# Side-chain replacements in a minibinder against a PfkB domain protein

A phenylalanine in a loop of the target offers a binder two things at once: an aromatic ring to pack against and a backbone open to hydrogen bonding. The target is a carbohydrate kinase PfkB domain-containing protein from Enterococcus saccharolyticus, and the binder is a helical miniprotein of 65 residues.

Target sequence: MNKSILEMLTYIREQIDENIPVFMDVSGHQLLSLLKNKDYKPSFIKPNVHELGEILHKEIETKEQAQKELAHPYFQRIDYIMISCGDEGALCKVGDDFYDITIPSIDIVNTTGSGDASVGGFAHAVENNFSLEDTFKYSMACGMSNAQHGEVGFINKADVEKFIQQIHVQKLTIA

Starting binder: SSEKEAIEEVLELVIKALERMEKKVKKAKSKKEKSLKDMFILLYFDSLMQIKAMLEEMIKEIDAQ

This is the structural model for those sequences.
């Protein structure tokens, strides 16, 4: 058996056995495949701008371009969408509301696992009753902390606390 | 194969977890205005659904060999 597959299966089993929410960032290809499955209607998606472009068969590179595309009826039924936009931060749709999230510059070491770290941070913040704004800040800070480190899935609590002070969340008044 | 059996065992755990969440998920999806707790429930449900689909695809690929 592939050692990587065994490690993944062990992780999933341990999280479920302990009743701990399990989050995995499936690839953009797998996400597109799942969205085309007529028996699956996601309430939450977290593509980057390029994956959003693949879903829509368009070239999407900027936060502004992504915001225009989220008005498409396809996304009306999805409760939560977070579009990661690299050094521009993120654009988040929650129901009918849009939030612009800006981040400070950081030294990128390895972005692998940053999506998983962000989702885990979101789940942690929600579980601990953070405000919506603080939930966004915490989620982004976890992803940024992971991106600064060479090890997949690692976050540093001191990094997160520092980044939260530098992340700005702005609710957008008009789509 | 032992790989297929390991995947099937985890898939069964994922399916049972999804079943345990059914009522909470249905209630959360029915709300027009969702709380953060509702969104957490839906986030976890969607993660399990994605994992389920991934495991099913892995089994399908093994069976196609």
């Amino acid at each position: 058996m592939n050692k990587s597959i065994l490690e993944m299966l062990t992780y999933i089993r341990e999280q479920i056995d302990e009743n701990i929410p399990v989050f995995m960032d499936v690839s953009g290809h797998q996400l597109l495949s799942l969205l085309k499955n007529k028996d699956y209607k996601p309430s939450f998606i977290k593509p980057n701008v390029h994956e959003l472009g693949e879903i829509l068969h368009k070239e999407i590179e900027t936060k502004e371009q992504a915001q225009k595309e989220l008005a498409h009826p396809y996304f009306q039924r999805i409760d939560y969408i977070m579009i990661s936009c690299g050094d521009e931060g993120a654009l988040c749709k929650v129901g009918d509301d849009f939030y612009d999230i800006t981040i400070p510059s950081i030294d990128i070491v390895n972005t692998t696992g940053s999506g998983d770290a962000s989702v885990g941070g979101f789940a942690h913040a929600v579980e601990n009753n953070f405000s919506l704004e603080d939930t966004f800040k915490y989620s982004m800070a976890c992803g940024m902390s992971n991106a600064q480190h060479g090890e997949v899935g690692f976050i540093n609590k001191a990094d997160v606390e520092k980044f939260i002070q530098q992340i700005h969340v702005q609710k957008l008044t008009i789509a | 194969s032992s790989e297929k059996e390991a995947i099937e065992e985890v898939l069964e755990l994922v399916i049972k977890a999804l079943e345990r969440m059914e009522k909470k998920v249905k209630k959360a999806k029915s709300k027009k205005e969702k709380s953060l707790k509702d969104m957490f429930i839906l986030l976890y449900f969607d993660s399990l659904m994605q994992i389920k689909a991934m495991l099913e695809e892995m089994i399908k690929e093994i069976d196609a060999q």

That phenylalanine, target F44, lies against the binder's second helix, while the first helix meets the target's N-terminal region. All structures and binding changes here come from a model's assessment of each variant's interface, not from measurement. Each design makes replacements in the baseline, the best binder so far.

Design 1. The replacement is M to Y at position 54, where the second helix rests on target M8 and M24. Predicted binding is essentially unchanged, and the baseline stays. The tyrosine keeps only target M8, so a ring seems tolerated without adding anything.

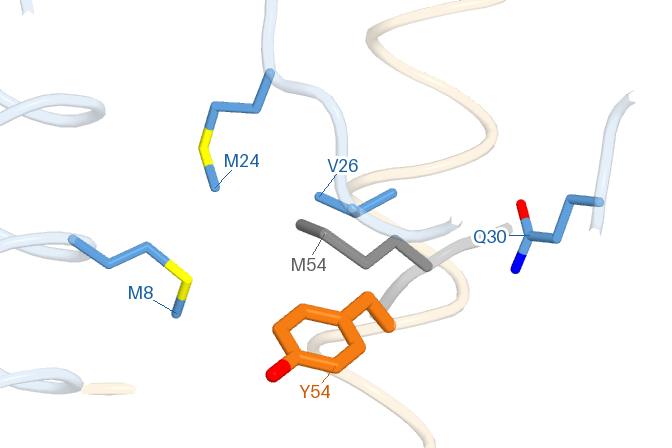
M to Y at position 54 near target M8, M24, V26 and Q30, with the old side chain gray, the new one orange and target residues blue. Dashes in these pictures mark polar contacts in a single prediction; some don't hold up in repeat predictions, and the text doesn't count them.

Design 2. This pairs L to M at position 43 with L to Y at position 48. Binder L43 sits among target F23, F44, V119 and F122, while L48 grazes target I16 and V22. The modelled interaction is about as strong as before, and neither is kept. Methionine retains the three phenylalanines and tyrosine settles against target I16 and V22, plausibly trading one hydrophobic fit for another.

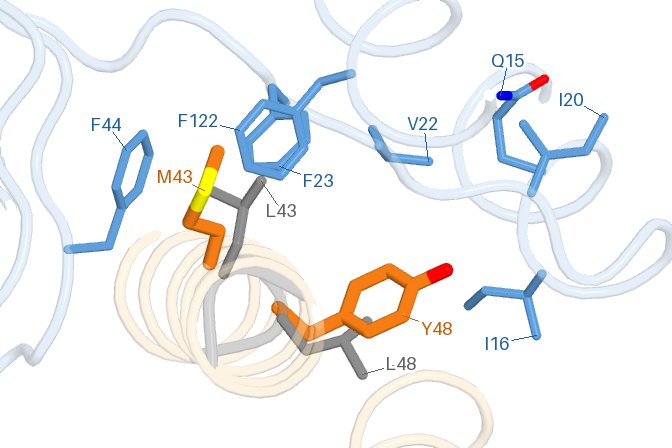
L to M at position 43 and L to Y at position 48, with target I16, V22, F23, F44 and F122.

Design 3. D to A at position 46 changes a residue that touches target P42 and hydrogen-bonds to the backbone of target S43 and F44. Predicted binding is reduced. The model cannot place this binder reliably, but alanine's side chain forms no hydrogen bonds, which may explain the loss.

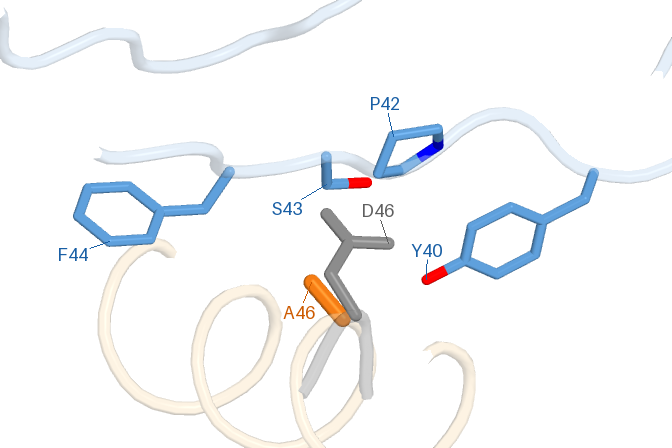
D to A at position 46, with target P42, S43 and F44.

Design 4. L to A at position 36 accompanies D to S at position 46. Binder L36 lies on target V126 and L132, and D46 holds the loop backbone. Predicted binding is much stronger, and this becomes the baseline. S46 hydrogen-bonds to the target F44 backbone, A36 meets target L132 and T135, and binder K34 and L42 reach target Y80. Serine may satisfy the backbone without burying a charge, though neither replacement is tested alone.

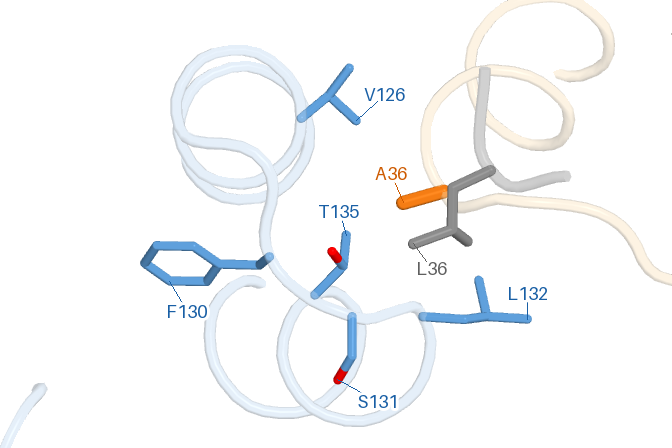
L to A at position 36, with target V126, L132 and T135.

Design 5. Q to N at position 50 shortens a side chain lying across target V26, L31 and L34. The change is computed to be strongly unfavorable. Asparagine keeps the amide but loses target L31, and contacts shift farther along the helix, suggesting that reach matters here.

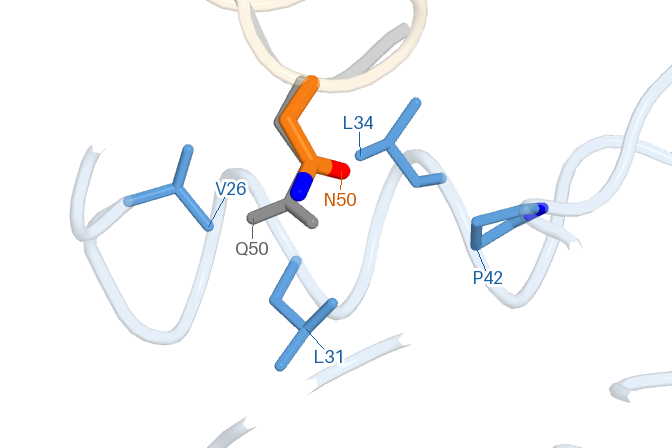
Q to N at position 50, with target V26, L31 and L34.

Design 6. The replacements are A to Y at position 53 and M to V at position 54. Both old residues touch target Q30, and M54 also reaches target M8 and V26. The modelled interaction gets much weaker. Tyrosine finds target S33, L34 and Y40, while valine touches only target M24. The ring may displace the helix, or valine may be too short to stand in for methionine.

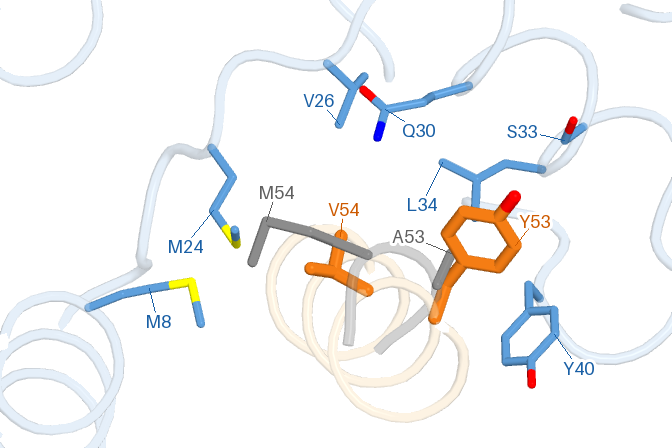
A to Y at position 53 and M to V at position 54, with target M8, M24, Q30, L34 and Y40.

Design 7. Y to K at position 44 comes with A to I at position 53. Binder Y44 covers target P21, V22 and F23, and A53 touches target Q30. The pair is predicted to destabilize the complex greatly. Lysine turns to the backbone of target D17, E18 and I20, and isoleucine only brushes target L34. The lysine's hydrogen bonds may not repay the lost aromatic packing, although isoleucine could share the blame.

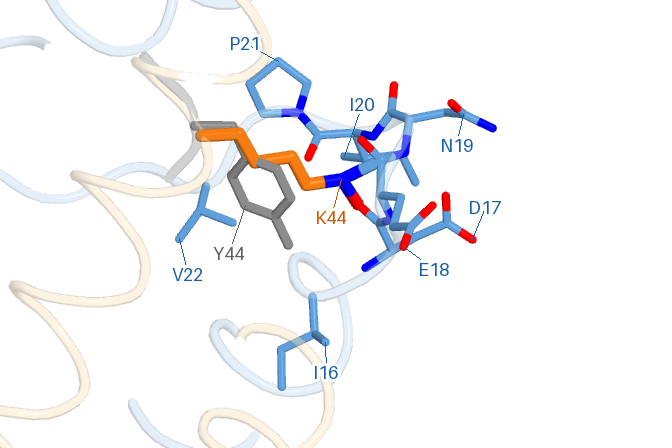
Y to K at position 44, with target D17, E18, I20, P21 and V22.

Design 8. F to Y at position 45 and L to I at position 48 alter residues that lightly touch target Y40 and V22, respectively. Predicted binding is sharply reduced. Neither new side chain holds a steady contact, and binder M49 loses target K41 and P42. The contacts do not readily explain so large an effect.

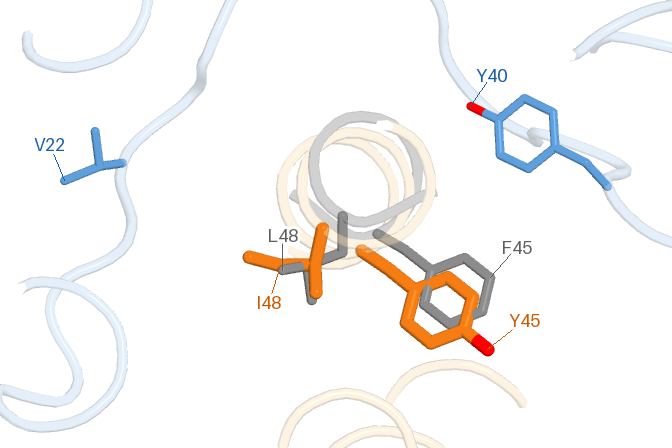
F to Y at position 45 and L to I at position 48, with target V22 and Y40.

Design 9. Here A to I at position 53 joins M to N at position 54. Both old residues contact target Q30, with M54 extending to target M8 and V26. Predicted binding is far weaker. Each new residue touches only target Q30. A short, polar asparagine probably suits the hydrophobic patch poorly, but the added bulk at position 53 may also count.

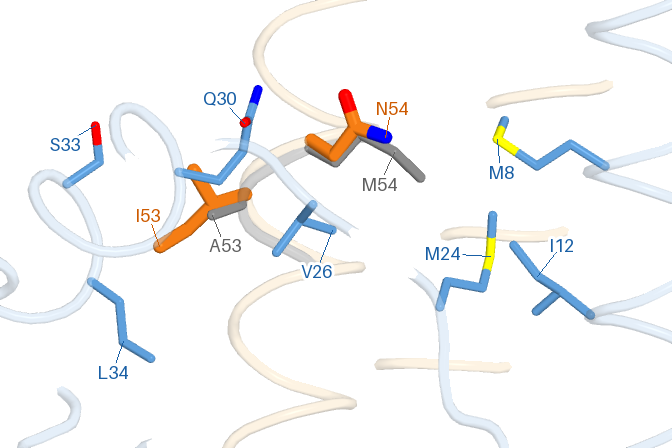
A to I at position 53 and M to N at position 54, with target M8, V26 and Q30.

Design 10. F to R at position 40 replaces a ring surrounded by target P21, F23, F122, A123 and V126. This is computed to be highly unfavorable. Arginine gives up those contacts for a salt bridge with target E127. An ion pair competing with water is probably poor compensation for a filled hydrophobic pocket.

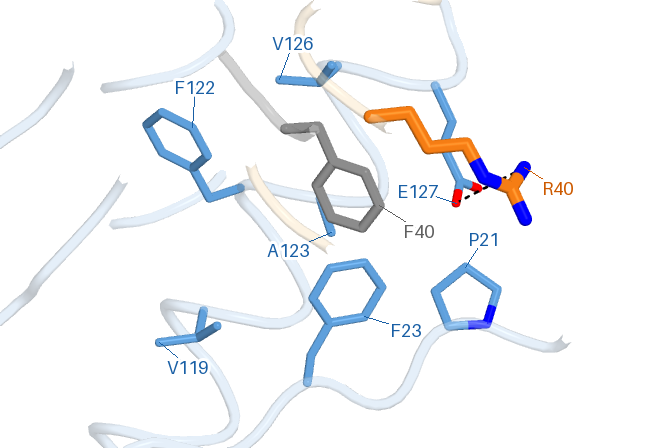
F to R at position 40, with target P21, F23, F122, V126 and E127.

Design 11. M to I at position 49 is combined with Q to V at position 50. Binder M49 spans target L34, Y40, K41 and P42, and Q50 lies on target V26, L31 and L34. The modelled interaction weakens greatly. Isoleucine barely reaches the loop, and valine misses target L31, as asparagine did. Both shorter, branched side chains may lack the necessary reach.

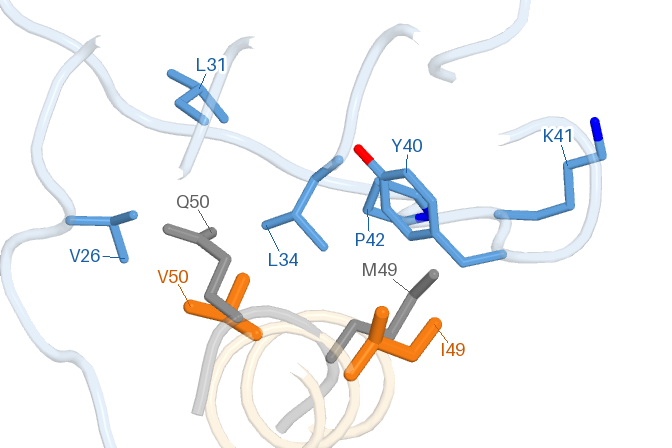
M to I at position 49 and Q to V at position 50, with target V26, L31, L34 and Y40.

Design 12. R to Y at position 20 changes a first-helix residue that just skims target I16. Predicted binding is much weaker. Tyrosine finds no lasting partner, and binder F40 loses target F23. The binder may shift as a whole, but the local contacts offer no clear cause.

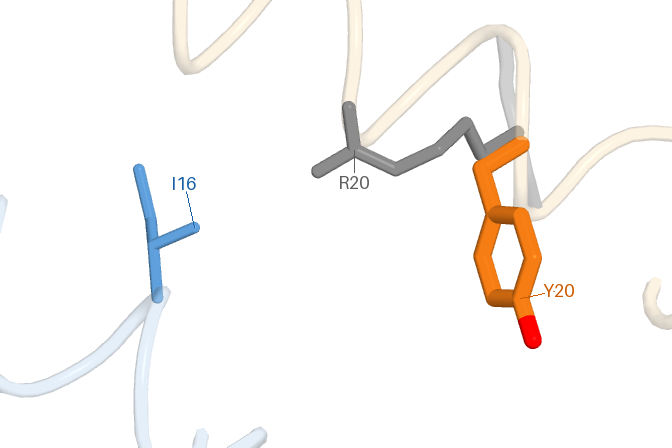
R to Y at position 20, with target I16.

Design 13. M to S at position 39 shrinks a second-helix residue resting against target F44, Y80 and L132. The replacement is predicted to stabilize the complex and enters the baseline. Serine only grazes target V126, but the binder L42 backbone gains a hydrogen bond to target S43. Removing bulk may let the helix seat better. The bond from binder K34 to target Y80 disappears, so it seems dispensable.

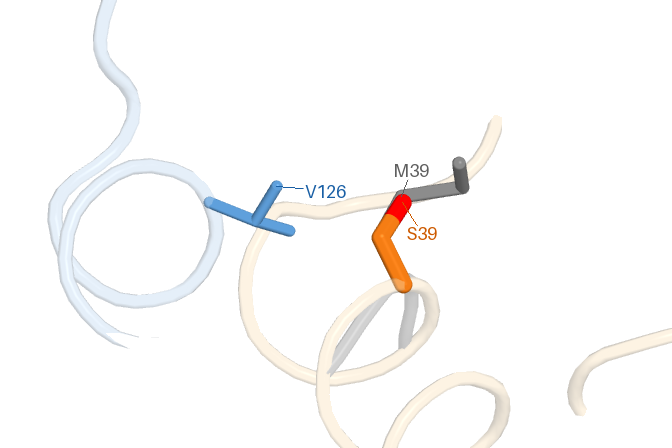
M to S at position 39 near target V126, with the old binder laid onto the new pose.

Design 14. V to L at position 10 accompanies M to W at position 49. Binder V10, in the first helix, contacts target L9 and I12, and M49 now lies on target L34 and Y40. Predicted binding is reduced. Leucine adds target R13, while tryptophan keeps only target Y40. Binder I7 and M58 lose packing too, so either larger residue may disturb the fit.

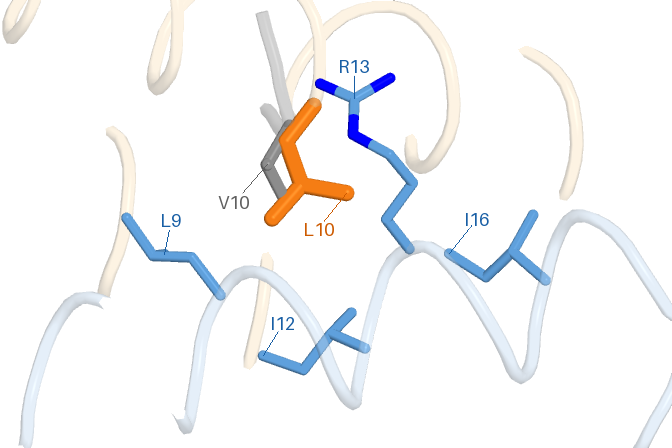
V to L at position 10, with target L9, I12, R13 and I16.

Design 15. V to I at position 10 enlarges the side chain facing target L9 and I12. Predicted binding is about the same, so valine stays. Isoleucine makes the same contacts as leucine, including target R13. This hints that tryptophan causes the loss in design 14, though leucine and isoleucine differ in shape.

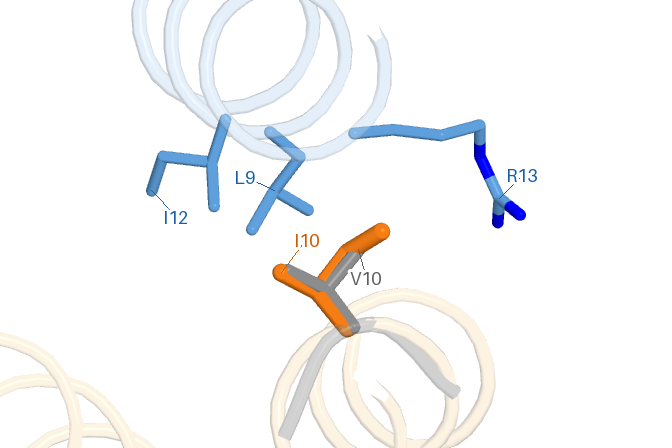
V to I at position 10, with target L9, I12 and R13.

Design 16. The replacements are L to Y at position 43 and Y to A at position 44. Binder L43 nestles among target F44, F122, A123 and V126, and Y44 covers target P21, V22 and F23. Together they are predicted to destabilize the complex severely. No reliable binding arrangement emerges. Tyrosine may crowd the pocket, alanine may leave the neighboring patch uncovered, or both.

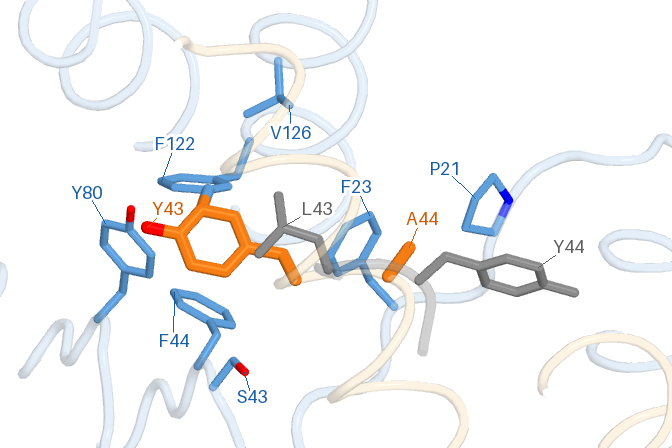
L to Y at position 43 and Y to A at position 44, with target P21, F23, F44, F122 and V126.

Design 17. A to P at position 36 is paired with L to M at position 43. Binder A36 touches target N129, and L43 contacts target F44, F122, A123 and V126. The modelled interaction holds roughly steady, and the baseline stays. Both new residues keep those partners, though binder L42 loses its hydrogen bond. Methionine again seems a fair substitute, and proline is probably tolerated because it sits near the helix's start.

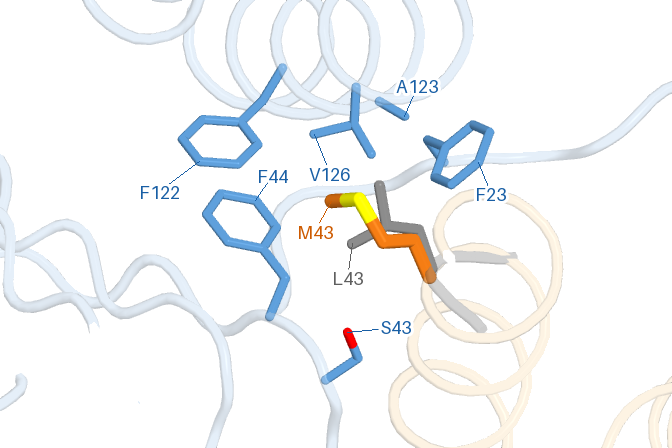
L to M at position 43, with target F44, F122, A123 and V126.

Design 18. L to F at position 48 puts a ring where leucine lightly touches target I16 and V22. This is computed to be very unfavorable, and the binder's placement becomes uncertain. Size alone cannot explain it, since tyrosine is tolerated in design 2. The different surrounding sequence may matter, but the cause is unresolved.

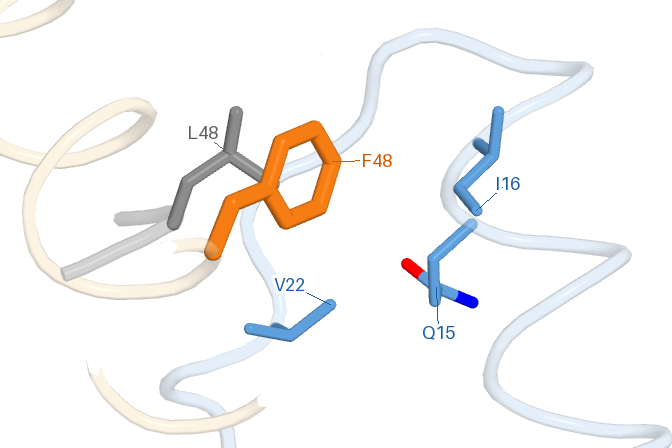
L to F at position 48, with target Q15, I16 and V22.

Design 19. V to D at position 10 changes the residue lying against target L9 and I12. Predicted binding is greatly reduced, and the model finds no dependable placement. Burying a carboxylate against nonpolar side chains is probably costly, consistent with isoleucine being tolerated here.

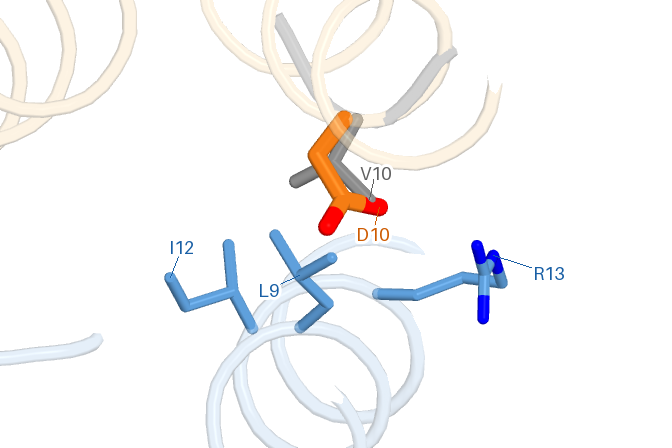
V to D at position 10 near target L9, I12 and R13, with the variant laid onto the earlier design's pose.

The best binder overall is design 13, whose predicted binding is much stronger than the starting binder's. It carries L to A at position 36, M to S at position 39 and D to S at position 46.

Final binder: SSEKEAIEEVLELVIKALERMEKKVKKAKSKKEKSAKDSFILLYFSSLMQIKAMLEEMIKEIDAQ

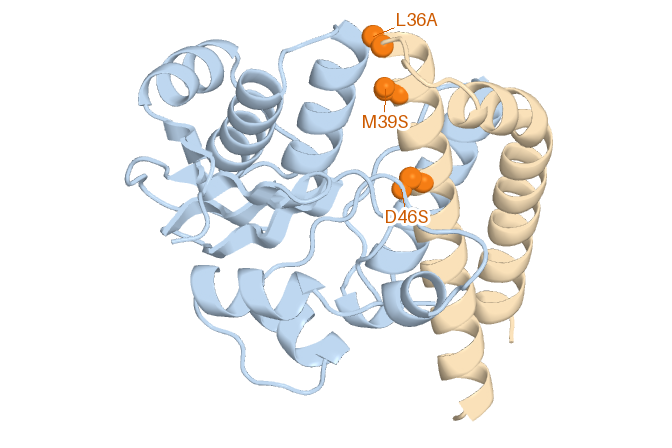
The final complex, with the target pale blue, the binder pale orange and side chains that differ from the start as orange spheres.

The predictions favor a largely hydrophobic second helix with a few hydrogen bonds to the target backbone. Binder F40 and a leucine or methionine at position 43 occupy the surface around target F23, F44, F122 and A123, while binder Y44 covers target P21 through F23. Binder S46 bonds to the backbone of target S43 and F44, and S47 to that of target V22. Binder Q50 is long enough both to touch target L31 and to bond to the target F44 backbone.

Farther along, the model favors long, flexible side chains at binder positions 49 and 54. Small residues suit position 39 and probably positions 36 and 53, although those two change only alongside other replacements. On the first helix, position 10 is best served by valine or isoleucine against target L9 and I12.

The predictions argue against aspartate at position 10, arginine at position 40, alanine at position 46 and a shorter side chain at position 50. They also favor keeping binder R20 and L48: both make little contact, yet replacing them can greatly weaken predicted binding.